Engineer: What is the starting design, and how does it sit? These are the sequences I have.

Target, the TY-Chap N-terminal domain-containing protein from Arachnia, possibly just one domain of it: MMWDEFEKRLFSTVMAFPSHTILIVGVPDQAGKAGTPFVQFGGIYAFGHNTTMTAELSMLNAGNQRVVFTDAQQAEFRELGFAPDEDGFTWKQELPWPTPSVIIRNVVRACVIRLRDIGGVDSPKRLVYKAWSYPDYRDEIPEEERSVGTDELDLPTLGLQREHT

Starting design, a 73-residue minibinder: MSEKDLQLAKEFAERSFKALAKKGEIFDVEKALKELKEAKTIEEIQEIMKKYIKKGKGMRYLYKFEYIFGVKR

Backbone model:
Amino acid sequence: MMWDEFEKRLFSTVMAFPSHTILIVGVPDQAGKAGTPFVQFGGIYAFGHNTTMTAELSMLNAGNQRVVFTDAQQAEFRELGFAPDEDGFTWKQELPWPTPSVIIRNVVRACVIRLRDIGGVDSPKRLVYKAWSYPDYRDEIPEEERSVGTDELDLPTLGLQREHT
Amino acid sequence: MSEKDLQLAKEFAERSFKALAKKGEIFDVEKALKELKEAKTIEEIQEIMKKYIKKGKGMRYLYKFEYIFGVKR
Repeated sequence: MMWDEFEKRLFSTVMAFPSHTILIVGVPDQAGKAGTPFVQFGGIYAFGHNTTMTAELSMLNAGNQRVVFTDAQQAEFRELGFAPDEDGFTWKQELPWPTPSVIIRNVVRACVIRLRDIGGVDSPKRLVYKAWSYPDYRDEIPEEERSVGTDELDLPTLGLQREHT
Repeated sequence: MSEKDLQLAKEFAERSFKALAKKGEIFDVEKALKELKEAKTIEEIQEIMKKYIKKGKGMRYLYKFEYIFGVKR
């Protein structure tokens, strides 16, 4: 798979993103090498009328070293709708749902810039993903009757291997 | 686990708890921060996050923490 195909597959995955879902795309971690470049998507869930999706770009490279984005990179990410998250470890965008597809294309492009150009990932063949869903927490449903999430969710449209636990 | 990694994990968790409190997505944030101050391992911080973060969209901070610091769910 080449980067153009990865970009198309990530776009398709995000356009159909399941509710109550977390996706992380990054490079396989080796023992003691936390903090590889990654991107994250947080699924939407509805309580009342508010639904959002979060997209996140890591501020870390290998060895938990923080990435210093250049002024030009920061300006580009801000133009694409990202800003530093309050936790200090990602740049984040919150998107209303539904979101125009042109906005999703910009988000996916930012992910490619983060992984390929800033993260130094020379091929999308090096990428893996983790995905899981969390339970529906609506108070109206007794806890024992609520849908239970899964720790290992398949997103086959990505065309990537899922990272093993 | 290095002392540097523990300090980074505490910084992450503290900032995450404060952000979640503004959104109403954490239980008893003052108690969570007090327990966080006393935590001695990254695994202890993970358990504090599991205990206090409300189930819902705020759990993405827990999953991000687990990914960054290499702890199992």

Analyst: All structures and binding effects here are computed, not measured. The binder meets the target mainly through its first and fourth helices. The first runs past target Asn64 and a loop holding Asp85, Glu86, Asp87 and Phe89. The fourth lies across the target's strands, where it meets Ile22, Ile24, Phe38, Glu56 and Trp132.

Engineer: The first step is K4H, near the start of the first helix. What happens?

Analyst: The predicted stability of the complex is essentially unchanged. Binder Lys4 has no steady contact with the target, and histidine only grazes target Asn64, so there is little to lose or gain. The starting design remains the template, the best design so far and the one each mutation is made on.

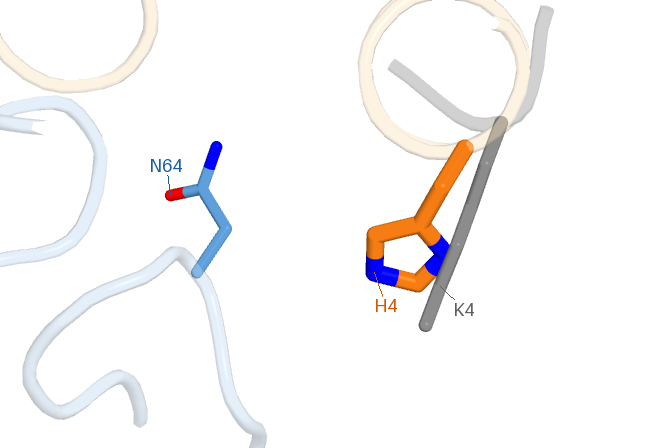
K4H beside target Asn64, with the old side chain in gray, the new one in orange and the target in blue. Here and below, any dashes link polar atoms that lie close in one sampled model; some don't hold up in repeat predictions, and the text doesn't count them.

Engineer: What about R15Y, further along that helix?

Analyst: It is predicted to destabilize the complex, so the template keeps Arg15. Arginine and tyrosine both rest against target Asp87, and the contacts alone don't explain the difference. Plausibly, a positive side chain suits this acidic loop better than a neutral ring.

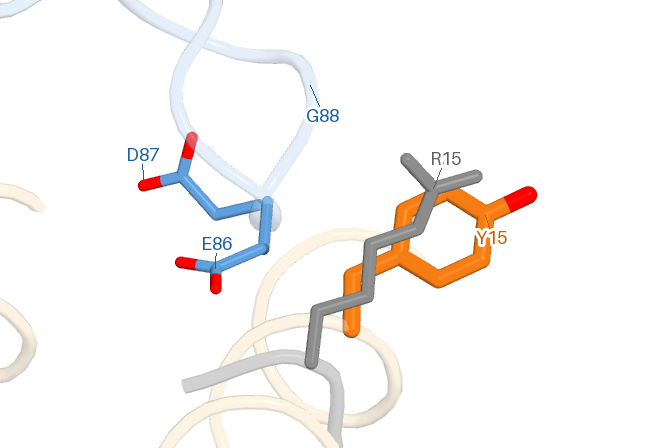
R15Y with target Glu86, Asp87 and Gly88.

Engineer: How does K57E fare, early in the fourth helix?

Analyst: It comes out neutral in the prediction and is not kept. Binder Lys57 only brushes target Thr52, while glutamate lies against target Ile44. Neither forms a salt bridge, which may be why reversing the charge matters so little.

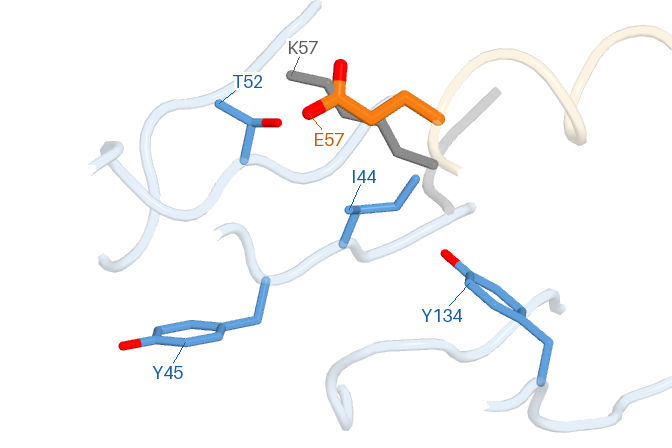
K57E with target Ile44, Tyr45, Thr52 and Tyr134.

Engineer: And R73K, at the binder's C-terminus?

Analyst: No real change in stability is predicted, and the template stays. Binder Arg73 touches target Trp132 and forms a salt bridge with Asp151. Lysine keeps only the Trp132 contact, which suggests that the bridge contributes little.

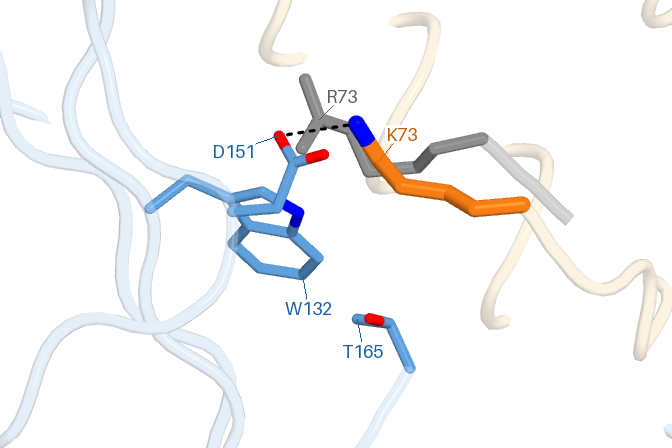
R73K with target Trp132, Asp151 and Thr165.

Engineer: Back in the first helix, what does E11G do?

Analyst: The complex is predicted to be destabilized, and the mutation is dropped. Binder Glu11 pairs with target Arg66 in a salt bridge, whereas glycine makes no lasting contact. Binder Tyr67 gains a contact with target Ala34 and a hydrogen bond to the Gly35 backbone, apparently without compensating. Glycine also tends to weaken helices, so the lost charge pair may be only part of the cost.

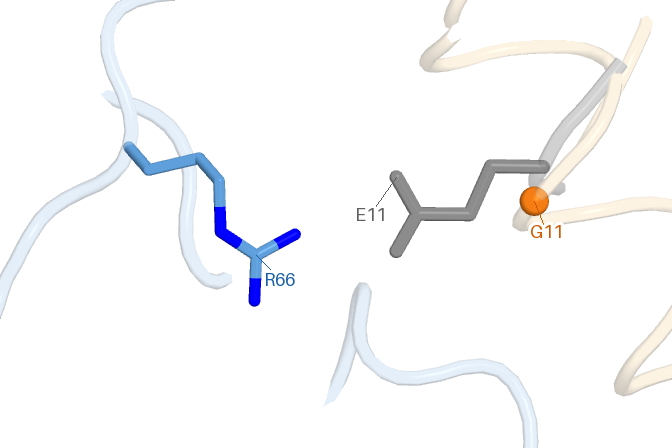
E11G with target Arg66.

Engineer: What comes of K55R, in the loop before the fourth helix?

Analyst: Predicted stability stays about level, so Lys55 remains. Both long, positive side chains lean on target Tyr137. Binder Tyr67 again picks up contacts with target Ala34 and Gly35, with no evident benefit.

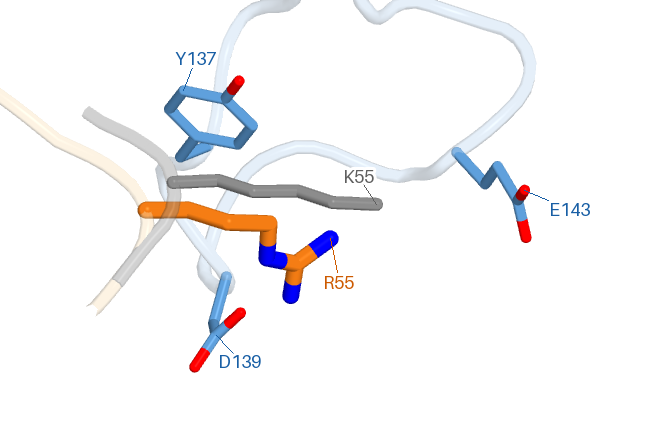
K55R with target Tyr137, Asp139 and Glu143.

Engineer: Next is I68V, in the fourth helix.

Analyst: The complex is predicted to be about as stable as before, and the template is unchanged. Binder Ile68 sits in a hydrophobic patch formed by target Phe38, Leu60 and Phe89. Valine, one carbon smaller, loses Phe89 but holds the rest, which seems to be enough.

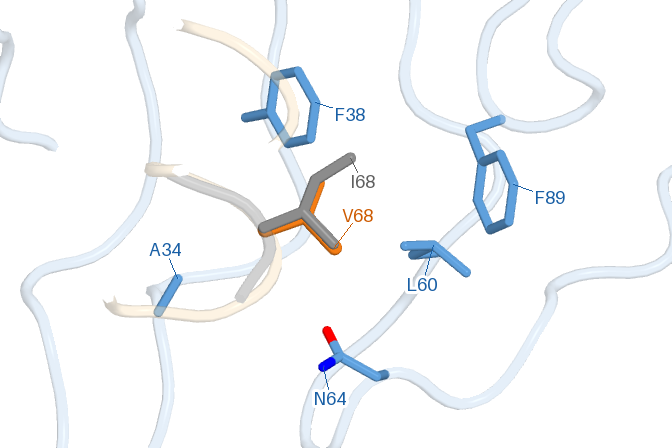
I68V with target Ala34, Phe38, Leu60, Asn64 and Phe89.

Engineer: What about A19V, in the first helix?

Analyst: It has no appreciable predicted effect and is not carried forward. Valine touches target Glu86 just as alanine does, while binder Phe12 loses its contact with target Asp87. The extra bulk finds no new partner.

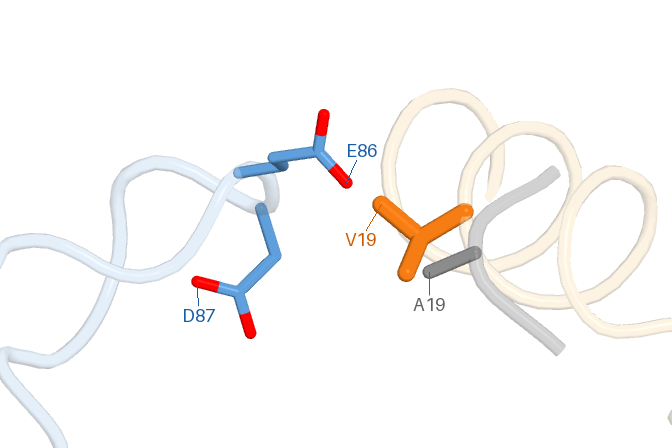
A19V with target Glu86 and Asp87.

Engineer: What if the terminal residue becomes hydrophobic, with R73L?

Analyst: That is predicted to leave stability much as it is, so Arg73 stays. Leucine gives up both target Trp132 and Asp151. Elsewhere, binder Met59 meets target Pro135 and binder Lys64 meets target Phe38. Those gains could offset a loss, but taken with R73K, the result suggests that the interface depends little on this residue.

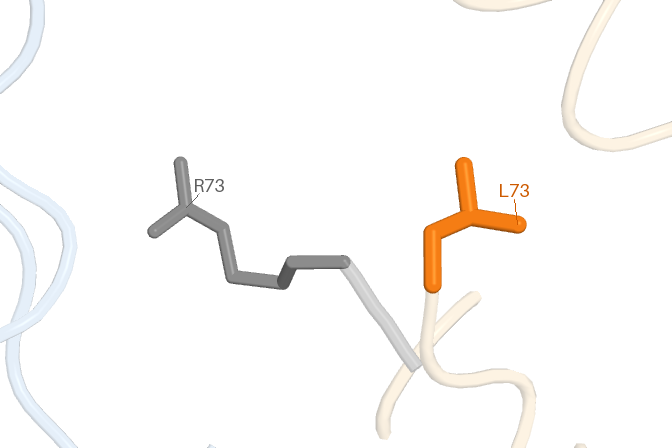
R73L with the old binder laid onto the new pose and no target residue near enough to be drawn.

Engineer: How does Y67L do, in the fourth helix?

Analyst: The prediction is that it destabilizes the complex, and the template retains tyrosine. Binder Tyr67 spans target Ile24, Phe38 and Lys130. Leucine keeps the hydrophobic partners but falls short of Lys130. The ring's reach and broad face probably cover this stretch of sheet better.

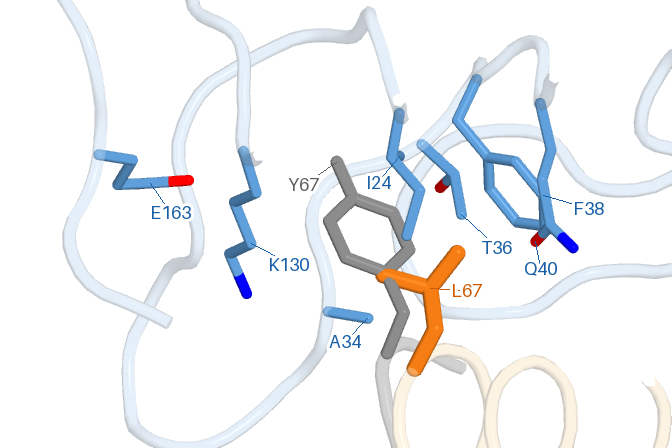
Y67L with target Ile24, Phe38, Lys130 and their neighbors.

Engineer: And F69L, two residues along?

Analyst: It is predicted neither to stabilize nor to destabilize the complex, so it is set aside. Binder Phe69 lies against target Phe89, whereas leucine only skims target Ala34. Meanwhile, binder Glu11 reaches Phe89, the binder's Ile68 backbone hydrogen-bonds to target Asn64, and binder Phe12 loses target Asp87. These shifts may balance out.

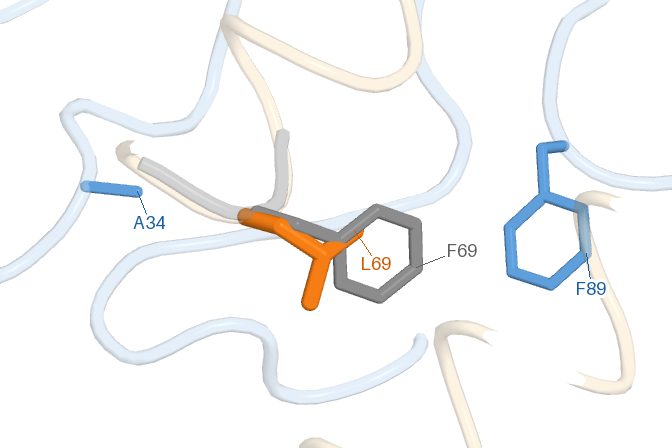
F69L with target Ala34 and Phe89.

Engineer: What does F12W do in the first helix?

Analyst: Tryptophan is predicted to destabilize the complex, and Phe12 stays. The phenylalanine contacts target Asp87 and Phe89, and the larger ring keeps only Phe89. Binder Ile68 also loses its hold on Phe89, although binder Arg60 gains a contact with target Glu56. I infer that tryptophan fits poorly and disturbs the packing around it.

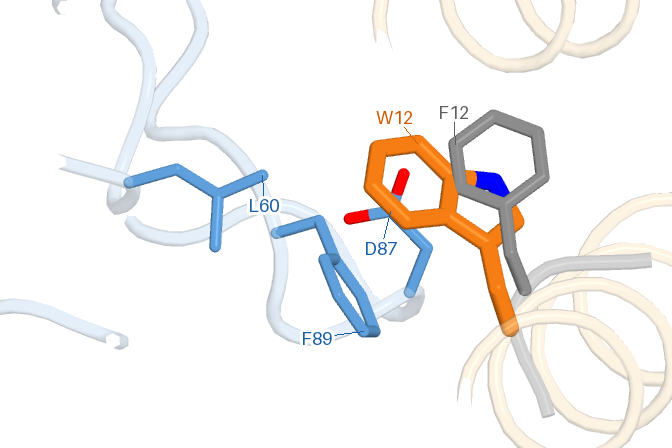
F12W with target Leu60, Asp87 and Phe89.

Engineer: The next step is Y61R, in the fourth helix.

Analyst: This mutation is predicted to stabilize the complex, and the result becomes the template. Binder Tyr61 simply rests on target Asp87, while arginine forms salt bridges with Asp85, Glu86 and Asp87. Its long side chain ends in a broad, positive group well suited to clustered carboxylates, which likely explains the gain. Binder Glu11 also comes into contact with target Phe89.

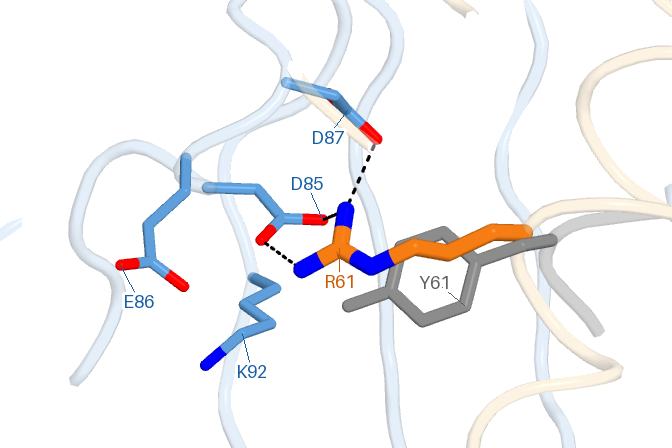
Y61R with target Asp85, Glu86, Asp87 and Lys92.

Engineer: With Arg61 in place, what about R60E next door?

Analyst: Predicted stability hardly moves, and the template keeps Arg60. That arginine forms salt bridges with target Glu56 and Asp85, but also sits near the like-charged target Lys92. Glutamate trades these for a contact with target Gly42 and a hydrogen bond to Thr54. Binder Lys57 adds hydrogen bonds to target Thr52 and Thr54, while binder Arg61 ends up near Lys92. The gains and losses appear to cancel.

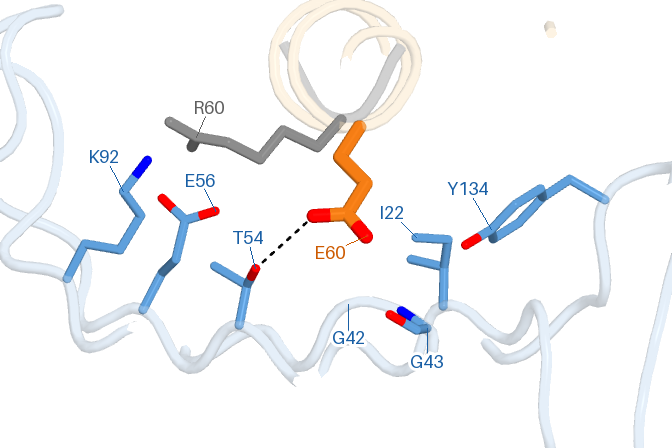
R60E with target Gly42, Thr54, Glu56, Lys92 and surrounding residues.

Engineer: How does F12M fare?

Analyst: It is predicted to destabilize the complex and is left out. The binder takes a different pose, in which its Met12 touches target Met15, Trp97 and Pro98 instead of Asp87 and Phe89. Since tryptophan also does worse, the particular size and flat shape of phenylalanine may help seat the binder.

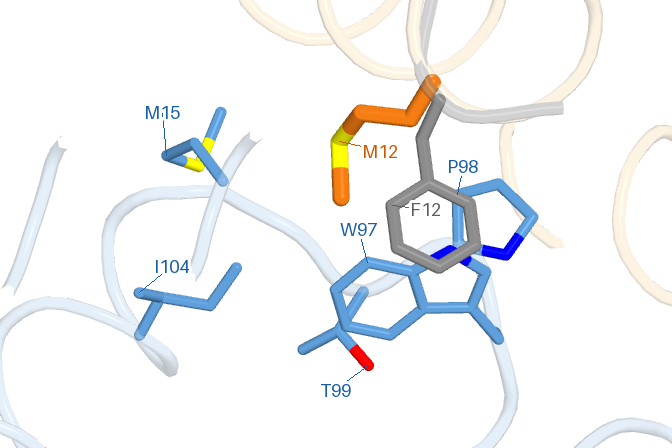
F12M with the old binder laid onto the new pose, showing target Met15, Trp97, Pro98, Thr99 and Ile104.

Engineer: What happens with K64F, in the middle of the fourth helix?

Analyst: It is predicted to destabilize the complex severely, so the template holds on to Lys64. The lysine forms salt bridges with target Glu56, Asp85 and Asp87, and a hydrogen bond with Thr90. Phenylalanine touches target Phe38, Phe89 and Thr90 but can make none of those polar bonds. The losses spread: binder Phe12 lets go of target Asp87, Arg61 of target Glu86, and Ile68 of target Phe89. Hydrophobic packing seems a poor substitute for a positive charge among these acids.

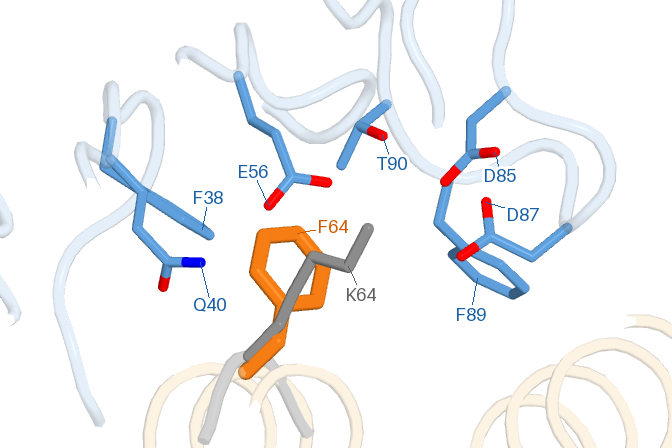
K64F with target Phe38, Glu56, Asp85, Asp87, Phe89 and Thr90.

Engineer: What about K57P?

Analyst: Proline is predicted to stabilize the complex, and it joins Arg61 in the template. In the previous template, binder Lys57 touches only target Ile44, whereas proline nestles against Ile44, Tyr134 and Tyr137. Its ring packs well on aromatic faces, and it is usually tolerated in a helix's first turn. Glutamate reaches only Ile44 and is neutral, so the gain probably reflects proline's shape or rigidity more than removal of the positive charge.

Other changes may contribute. Binder Lys23 gains a salt bridge with target Glu94, and the binder's Arg60 backbone hydrogen-bonds to target Gln40. On the other side, binder Arg61 sits close to target Lys92, and binder Glu11, Lys55 and Tyr63 lose target Phe89, Tyr137 and Tyr134, respectively.

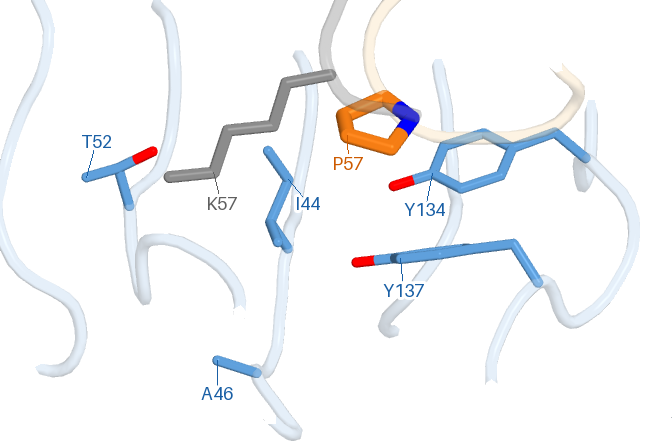
K57P with target Ile44, Ala46, Thr52, Tyr134 and Tyr137.

Engineer: And K55P, in the preceding loop?

Analyst: The predicted effect on stability is negligible, so it is not adopted. Binder Lys55 now rests on target Pro135, and proline makes only glancing contact with Pro135 and Tyr137. As with arginine here, the position seems tolerant.

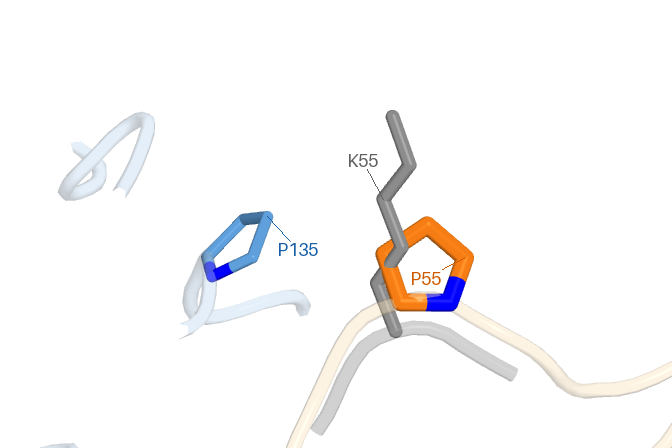
K55P with target Pro135.

Engineer: Which design is best overall?

Analyst: The one carrying Y61R and K57P. Its complex is predicted to be far more stable than the starting one, and its interface is modelled with confidence.

Final design: MSEKDLQLAKEFAERSFKALAKKGEIFDVEKALKELKEAKTIEEIQEIMKKYIKKGPGMRRLYKFEYIFGVKR

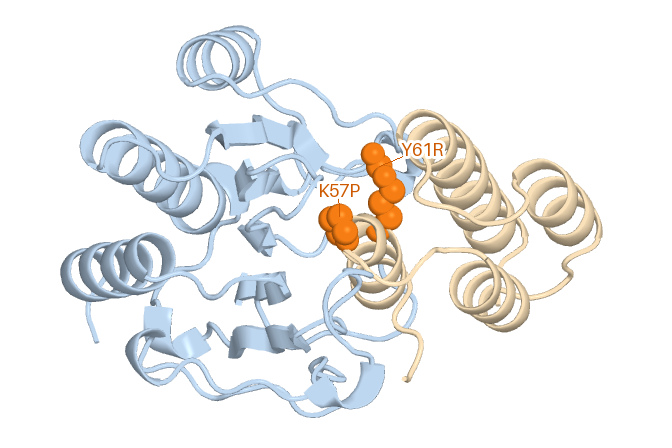
The whole final complex, with the target in pale blue, the binder in pale orange and the side chains changed by Y61R and K57P as orange spheres.

Engineer: So what does this target want from a binder?

Analyst: The predictions favor positive side chains facing its acidic patch. Binder Lys64 sits among target Glu56, Asp85 and Asp87, and Arg61 engages Asp85 through Asp87, with Arg15 alongside. Around them, the predictions favor well-fitted rings: binder Phe12 on target Phe89, Tyr67 across target Ile24, Phe38 and Lys130, and Pro57 against target Ile44, Tyr134 and Tyr137. Isoleucine or valine serves at binder position 68, and positions 4, 19, 55, 60, 69 and 73 tolerate the substitutions tried.

Above all, the predictions argue against replacing binder Lys64 with a hydrophobic ring. They also disfavor tryptophan or methionine at position 12, leucine at 67, tyrosine at 15 and glycine at 11.